The target is a bacterial protein of the polyketide cyclase / dehydrase and lipid transport family.

Target sequence: MGHIKYASDVGAPVEVAFTYTDNHLFVPDWMFGVSAFEPTGETEQGLGARYATTVRLAVWQTRLSCEITEYRRNAVIGYTLRGRLSGTLTLRFDPLGYGRSVLTSEADYSAPRGLFGRMCAGLVESAVRRALRRTESRLRREIEEFHGTDLVGRIA

Starting minibinder sequence: EKYYFYLQIVVLNEEVSEEDIEELVRLAKEAKEKLKKAKSEEEAEKIVRELREEIRRRLPHLEVLIMYKFEPSPKLPDRAVVTVNGKTITVN

Predicted starting complex, target first:
Amino acid sequence: MGHIKYASDVGAPVEVAFTYTDNHLFVPDWMFGVSAFEPTGETEQGLGARYATTVRLAVWQTRLSCEITEYRRNAVIGYTLRGRLSGTLTLRFDPLGYGRSVLTSEADYSAPRGLFGRMCAGLVESAVRRALRRTESRLRREIEEFHGTDLVGRIA
Amino acid sequence: EKYYFYLQIVVLNEEVSEEDIEELVRLAKEAKEKLKKAKSEEEAEKIVRELREEIRRRLPHLEVLIMYKFEPSPKLPDRAVVTVNGKTITVN
Repeated sequence: MGHIKYASDVGAPVEVAFTYTDNHLFVPDWMFGVSAFEPTGETEQGLGARYATTVRLAVWQTRLSCEITEYRRNAVIGYTLRGRLSGTLTLRFDPLGYGRSVLTSEADYSAPRGLFGRMCAGLVESAVRRALRRTESRLRREIEEFHGTDLVGRIA
Repeated sequence: EKYYFYLQIVVLNEEVSEEDIEELVRLAKEAKEKLKKAKSEEEAEKIVRELREEIRRRLPHLEVLIMYKFEPSPKLPDRAVVTVNGKTITVN
């Protein structure tokens, strides 16, 4: 139903950007509207890892199941969301050189169904677009701060 | 108020000897034991800073990323891990 894509430069190498993004304990710090991101199976990371998450969009809040359905180290993490809101969120990491990388965020989503869902479709699209823009901004900030303070063994 | 922690040391080097991994795990264990006793965010920050200094001193050829949380949230697992080439070793 809906599709949103952003790309931006990140002031950190792809390895650092991916490593920060790949840790579920830190997801609520950067994924806007997410208040829980807890593993539900034995696999906590990588392809097939599943999570219970709580997502708030505007005035609406729901629990979703989330699974990593695309995963390549230092390159891509793809989440598939299932529940009252369904879709995908894919984060791609590409090297840019000079200690920088490109983060590409791509979301596909379906709106809530029914008469109420149709009446609010524009509000839902605006809320998702805002959440993704804020997510990208927060993630970039967190990665850059993390790169500047927590990397050991590299001469800057 | 009771604090919980998570500590992860990610080795970015493509090749790492077993000897270096064992030393890194030992350093992580020392930090883990200190974090279990820490009672403030300032203590946790000092422990992690000292860990960075020890890694830089003992293992200067390694490039590592240190991720940690220290919060009064029982959702944190009180766990330290070392990750090498995508494989995670739990520090006991």

All structures and binding changes described here are computed predictions, not measurements.

## Round 1: Arg52→Lys + Arg56→Ala + Met67→Gln

In the binder's second helix, Arg52 forms a salt bridge with target Asp150, and Arg56 grazes target Val152. Met67, on the second strand, lies against target Thr19, Tyr20, Asn23, Phe26 and Phe146. For this variant, binding probably persists unchanged, and the starting design remains the reference.

Lys52 keeps the salt bridge, and Ala56 stays peripheral. Gln67 retains the contacts with target Phe26 and Phe146 and hydrogen-bonds to Asn23, which may offset the packing it loses.

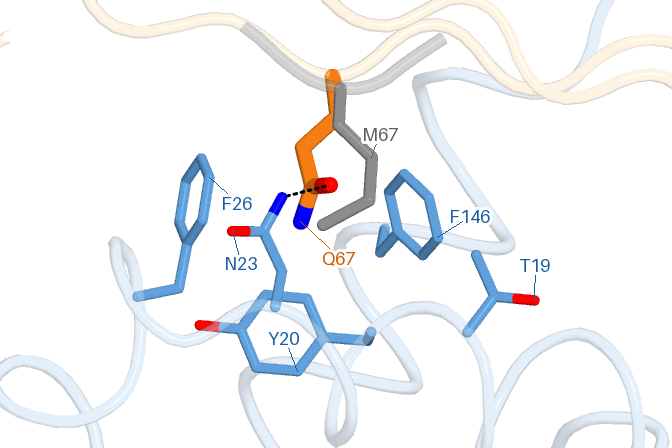
Met67→Gln beside target Thr19, Tyr20, Asn23, Phe26 and Phe146, with the old side chain gray, the new one orange and target residues blue. These views use one predicted model apiece and draw its polar contacts as dashes; the text counts only contacts that most of the models share.

## Round 2: Tyr6→Lys + Ile55→Lys + Thr88→Val

Binder Tyr6, on the first strand, rests on target Leu25. Helical Ile55 meets target Val152, while Thr88 only brushes target Gln45. There is reason to expect that these replacements make binding much weaker, so they are dropped.

The variant cannot be placed reliably on the target. Putting charged lysines against hydrophobic side chains is a plausible cause, though neither is tested alone.

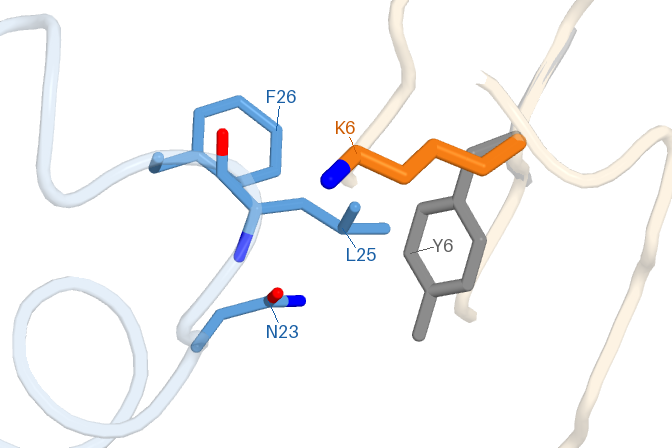
Tyr6→Lys near target Asn23, Leu25 and Phe26, with the variant laid onto the reference pose.

## Round 3: Val10→Ser + Arg52→Tyr + Ile66→Arg + Lys69→Ser

Binder Val10 touches target Thr19, while Arg52 and the Ile66 backbone engage target Asp150. Lys69, on the second strand, contacts target Leu25 and Phe26 and pairs with Asp29. Predicted binding strength seems far lower than for the reference, which stands.

No dependable bound arrangement emerges. Removing the Lys69 salt bridge or the Val10 packing could be responsible, but the effects cannot be separated.

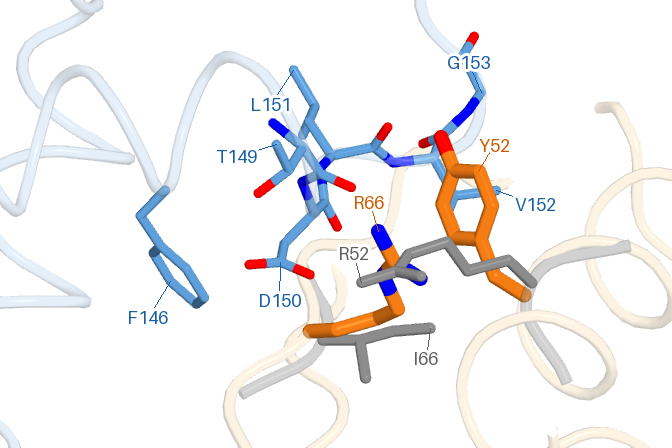
Ile66→Arg and Arg52→Tyr near target Phe146 and Thr149 through Gly153, superimposed on the reference pose.

## Round 4: Leu65→Met + Tyr68→Phe + Lys75→Arg

On the binder's second strand, Leu65 sits against target Val16, Thr19, Phe146 and Leu151, and Tyr68 skims target Phe26. Loop residue Lys75 pairs with target Glu38. For this variant, binding probably improves, and it becomes the reference.

Met65 covers target Val16, Thr19 and Phe146, Phe68 remains marginal, and Arg75 trades the salt bridge for a hydrogen bond to the target's Leu25 backbone, a bond that binder Lys69 loses. Flexible methionine may fit the patch better, but the contacts do not clearly explain the gain.

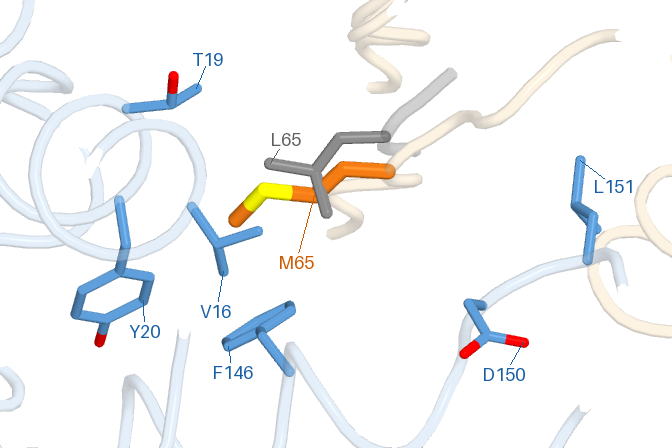
Leu65→Met among target Val16, Thr19, Phe146 and Leu151.

## Round 5: Leu12→Phe + Leu76→Asn + Arg79→Leu

Binder loop residue Leu12 scarcely reaches target Glu15 and Val16, and Leu76 grazes target Leu25. Arg79, on the third strand, pairs with target Glu44. There is reason to expect that the combination makes binding neither stronger nor weaker, and it is not carried forward.

Phe12 settles onto target Glu15, Val16 and Thr19, while Asn76 and Leu79 make no lasting contact and Arg75 loses its hydrogen bond. Better packing and lost polar contacts may cancel.

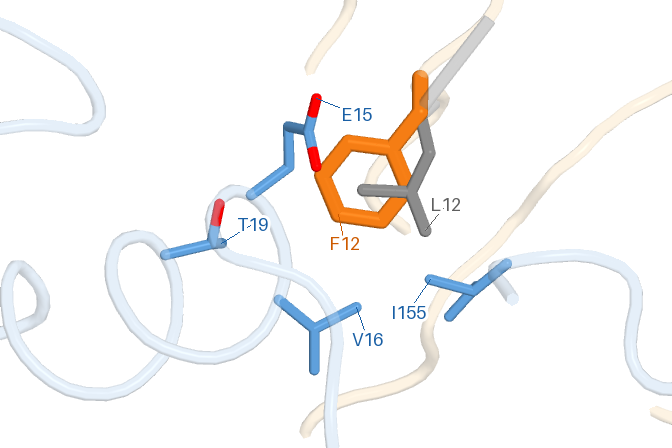
Leu12→Phe beside target Glu15, Val16 and Thr19.

## Round 6: Val10→Ala + Lys69→His

Binder Val10 rests on target Thr19, and Lys69 runs along target Phe26 to pair with Asp29. For this variant, binding probably deteriorates sharply, so the reference is kept.

Ala10 hardly reaches its partner, and His69 still touches the ring but forms no salt bridge. Histidine is shorter than lysine and mostly uncharged, which could explain the loss, although the smaller alanine may also contribute.

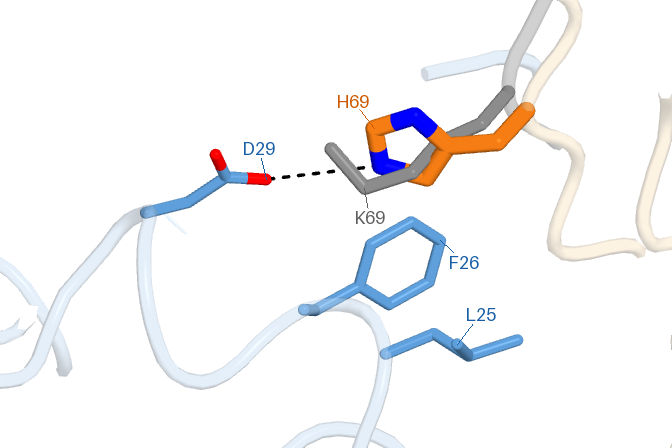
Lys69→His next to target Leu25, Phe26 and Asp29.

## Round 7: Gln8→Met + Leu12→Ile + Val64→Trp + Lys69→Arg

Gln8, on the binder's first strand, hydrogen-bonds to target Asn23, and Lys69 engages target Phe26 and Asp29. Binder Leu12 and Val64 make only glancing contacts. Modelled binding strength seems far below that of the reference, and the variant is set aside.

Met8 loses the hydrogen bond, while Ile12 and Trp64 add little. Arg69 preserves the packing and salt bridge, so a positive charge there is not sufficient. The missing glutamine amide is one possible cause.

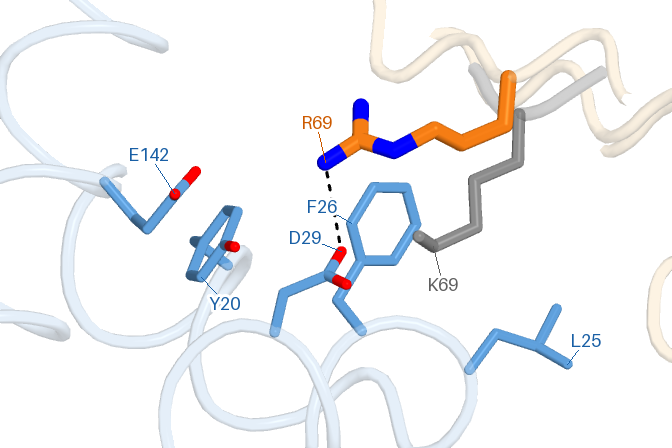
Lys69→Arg near target Leu25, Phe26, Asp29 and Glu142.

## Round 8: Leu12→Phe + Arg52→Tyr

Binder Leu12 lies at the fringe of target Glu15 and Val16, and Arg52 hydrogen-bonds to the target's Thr149 backbone. There is reason to expect that this pair makes binding stronger, and the variant becomes the reference.

Phe12 covers target Glu15, Val16 and Thr19, while Tyr52 leans on target Asp150 and hydrogen-bonds to it. Binder Phe68 and Lys69 also gain contact with target Arg154, though Arg75 loses its hydrogen bond. Both new rings may fill the interface better. Tyr52 also appears in round 3, suggesting that the loss there depends on its companions.

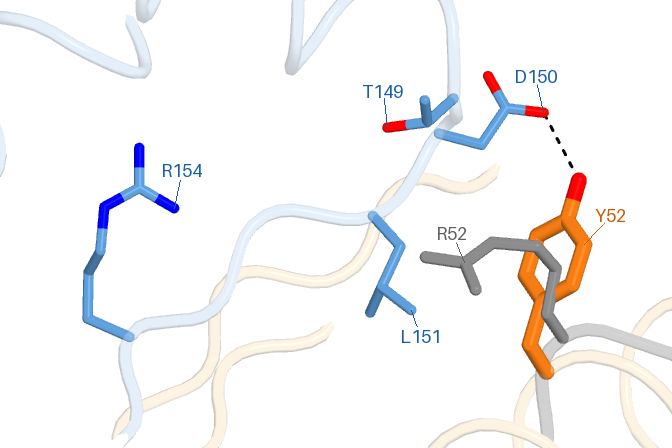
Arg52→Tyr beside target Thr149, Asp150, Leu151 and Arg154.

## Round 9: Met65→Lys + Phe68→Asn + Glu71→Met + Asn85→Gln

Binder Met65 now touches target Val16, Phe146, His147 and Asp150. Phe68 makes backbone hydrogen bonds with target Val152 and Arg154 and lies over Gly153 and Ile155. Binder Glu71 meets target Ala156, and Asn85 brushes target Arg73. For this variant, binding probably improves, and all four replacements are carried forward.

Lys65 keeps much of the packing, hydrogen-bonds to the backbone of target Phe146 and His147, and pairs with Asp150. Binder Asn68 retains only the backbone link to target Val152, Met71 rests on target Arg154, and Gln85 stays peripheral. Lysine is a plausible but unisolated contributor: its carbon chain suits the hydrophobic patch, while its charge suits carbonyls at a helix end and the nearby carboxylate.

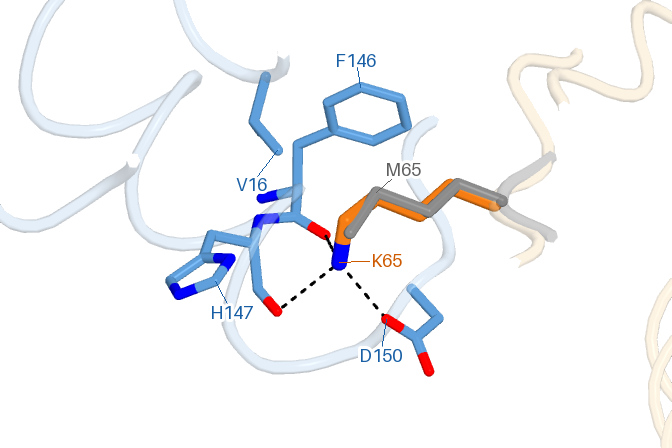
Met65→Lys among target Val16, Phe146, His147 and Asp150.

## Round 10: Phe12→Leu + Lys65→Leu + Asn68→Tyr + Arg75→Lys

These replacements restore starting residues. Binder Phe12 covers target Glu15, Val16 and Thr19, and Lys65 bonds to target Phe146, His147 and Asp150. Asn68 pairs with the target's Val152 backbone, and Arg75 touches target Glu38. Predicted binding strength seems much lower than for the reference, which is retained.

Leu12 makes only faint contact, and Leu65 packs without lysine's polar bonds. Those losses appear to outweigh Tyr68's broader strand contact and Lys75's salt bridge to target Glu38.

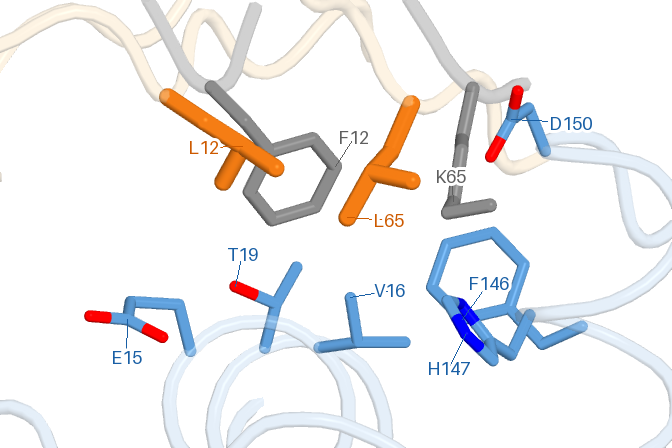
Lys65→Leu and Phe12→Leu near target Glu15, Val16, Thr19, Phe146, His147 and Asp150.

## Round 11: Phe12→Arg + Glu41→Lys

Binder Phe12 lies on the target helix bearing Glu15, Val16 and Thr19, while Glu41, in the binder's second helix, touches target Ile155. There is reason to expect that these replacements weaken binding, and neither is kept.

Lys41 preserves its contact. Arg12 forms a salt bridge with target Glu15 but gives up the ring's packing, suggesting that covering this surface matters more than matching its charge.

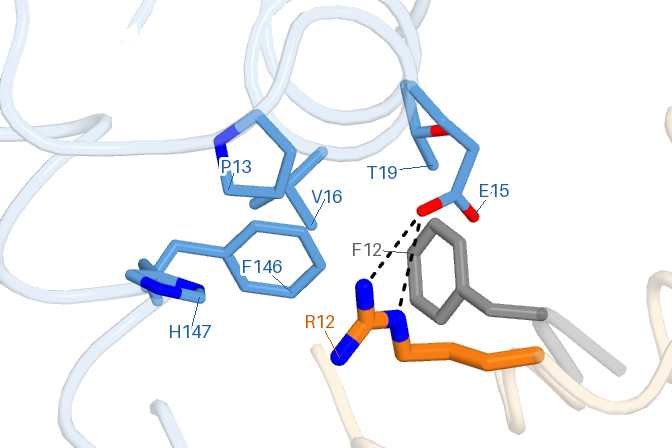
Phe12→Arg beside target Glu15, Val16 and Thr19.

## Round 12: Asn68→Asp + Pro72→Gly

Binder Asn68 pairs backbone to backbone with target Val152, whereas loop residue Pro72 has no persistent partner. For this variant, binding probably deteriorates, leaving the reference in place.

Asp68 loses the backbone bond, Gly72 remains unengaged, and Lys65 no longer packs against target Asp150. A negative charge may disturb the strand pairing, or glycine may loosen the following loop.

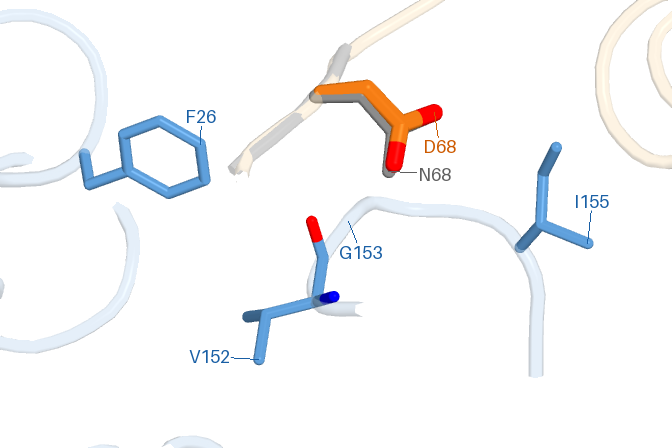
Asn68→Asp near target Phe26, Val152, Gly153 and Ile155.

## Round 13: Ala44→Ile + Ile66→Leu + Asn68→Gln

The binder's helical Ala44 grazes target Ile155. Ile66 makes backbone bonds with target Asp150 and Val152 and rests on Leu151, and binder Asn68 also bonds to that valine. Computed binding strength seems lower than for the reference, so the variant is dropped.

These contacts survive, and Gln68 adds one with target Gly153. Elsewhere, some contacts appear, but binder Lys69 and Pro77 lose their hold on target Leu25. A small shift in pose may be responsible, since the local contacts offer no explanation.

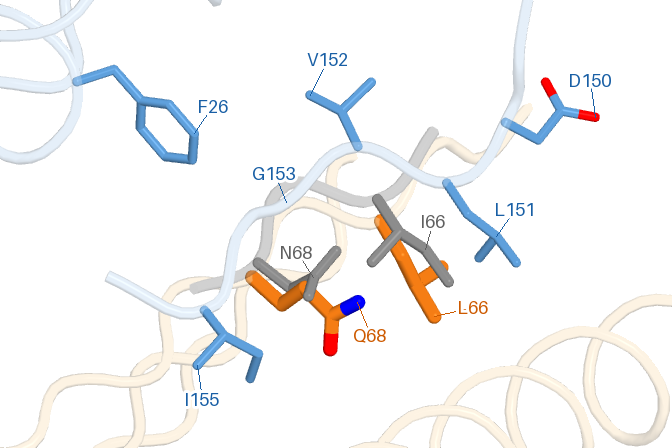
Asn68→Gln and Ile66→Leu along target Asp150, Leu151, Val152 and Gly153.

## Round 14: Phe12→Asn + Gln85→Gly

In the binder's loops, Phe12 spans target Glu15, Val16 and Thr19, and Gln85 just reaches target Arg73. There is reason to expect that this pair makes binding far weaker, and the reference holds.

Asn12 has no sustained contact, while Gly85 remains marginal. Losing the ring's surface to a small polar side chain is the likelier cause, though added flexibility from glycine cannot be excluded.

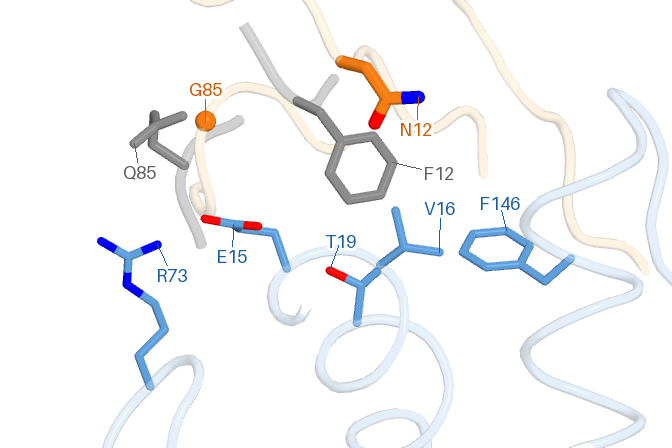
Phe12→Asn and Gln85→Gly with target Glu15, Val16, Thr19 and Arg73.

## Round 15: Tyr6→Phe + Gln8→Lys + Glu45→Ser + Lys69→Leu

Binder Tyr6, Gln8 and Glu45 contact target Leu25, Asn23 and Ile155, respectively. Lys69 bonds to the target's Leu25 backbone, lies along Phe26 and pairs with Asp29. For this variant, binding probably deteriorates greatly, and nothing is carried forward.

The binder's placement is too uncertain to assign contacts. Leucine cannot supply lysine's polar bonds, and Lys8 may substitute poorly for an amide, so the region around target Asn23 and Asp29 plausibly loses its partners.

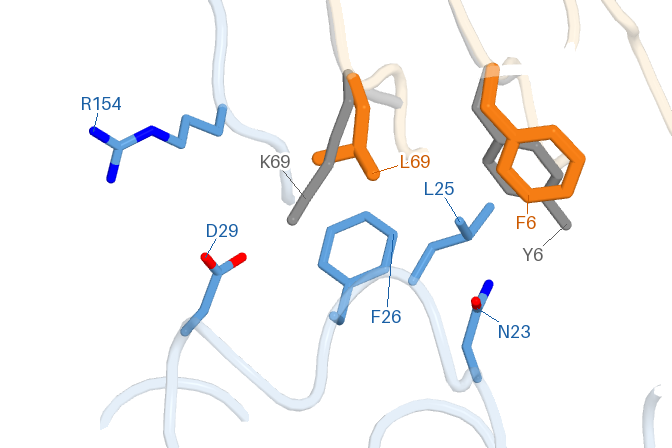
Lys69→Leu and Tyr6→Phe near target Asn23, Leu25, Phe26 and Asp29, overlaid on the reference pose.

## Round 16: Phe12→Trp + Glu41→Asp + Pro77→Ala

Binder Phe12 sits on target Glu15, Val16 and Thr19, Glu41 on target Ile155, and loop residue Pro77 on target Leu25. Predicted binding strength seems far lower than for the reference, which stays.

Trp12 still packs, exchanging target Glu15 for Phe146. The smaller Asp41 and Ala77 disengage, and binder Lys69 loses its bond to target Leu25. These losses may matter as much as the larger ring.

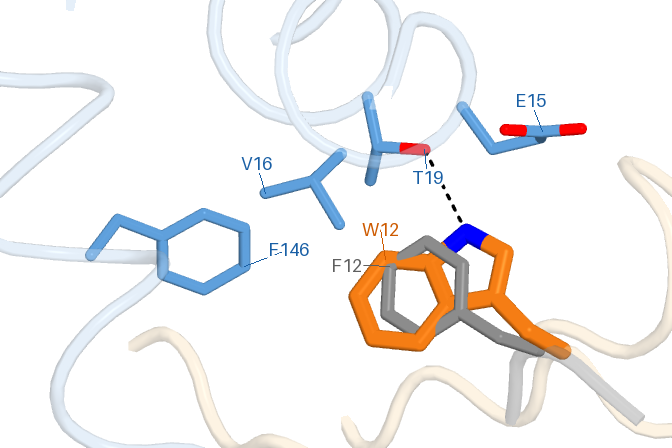
Phe12→Trp beside target Glu15, Val16, Thr19 and Phe146.

## The resulting design and what the target favors

The best design comes from round 9 and is predicted to bind far better than the start. It carries Leu12→Phe + Arg52→Tyr + Leu65→Lys + Tyr68→Asn + Glu71→Met + Lys75→Arg + Asn85→Gln.

Final sequence: EKYYFYLQIVVFNEEVSEEDIEELVRLAKEAKEKLKKAKSEEEAEKIVRELYEEIRRRLPHLEVKIMNKFMPSPRLPDRAVVTVQGKTITVN

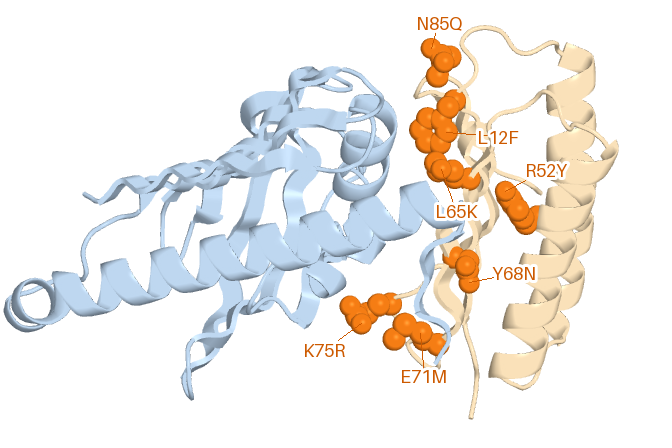
The final complex, with the target pale blue, the binder pale orange and side chains that differ from the start as orange spheres.

The predictions favor a binder strand that pairs with the backbone of target Asp150 and Val152, here through Ile66 and Asn68. Around it, they favor Phe12 over target Glu15, Val16 and Thr19, Tyr52 against target Asp150, and Lys65, which combines packing with polar bonds near target Phe146, His147 and Asp150. Because replacements always come in groups, each preference is an inference.

They also favor keeping binder Lys69 by target Phe26 and Asp29, with Tyr6, Gln8 and Val10 facing target Leu25, Asn23 and Thr19. Every Lys69 replacement accompanies a large predicted loss, although each also comes with a change at position 8 or 10. Binder position 67 appears to accept methionine or glutamine.

The predictions argue against small or charged residues at binder position 12, aspartate at 68, lysines at the hydrophobic contacts made by starting positions 6 and 55, and trimming the side chains that reach target Leu25 and Ile155.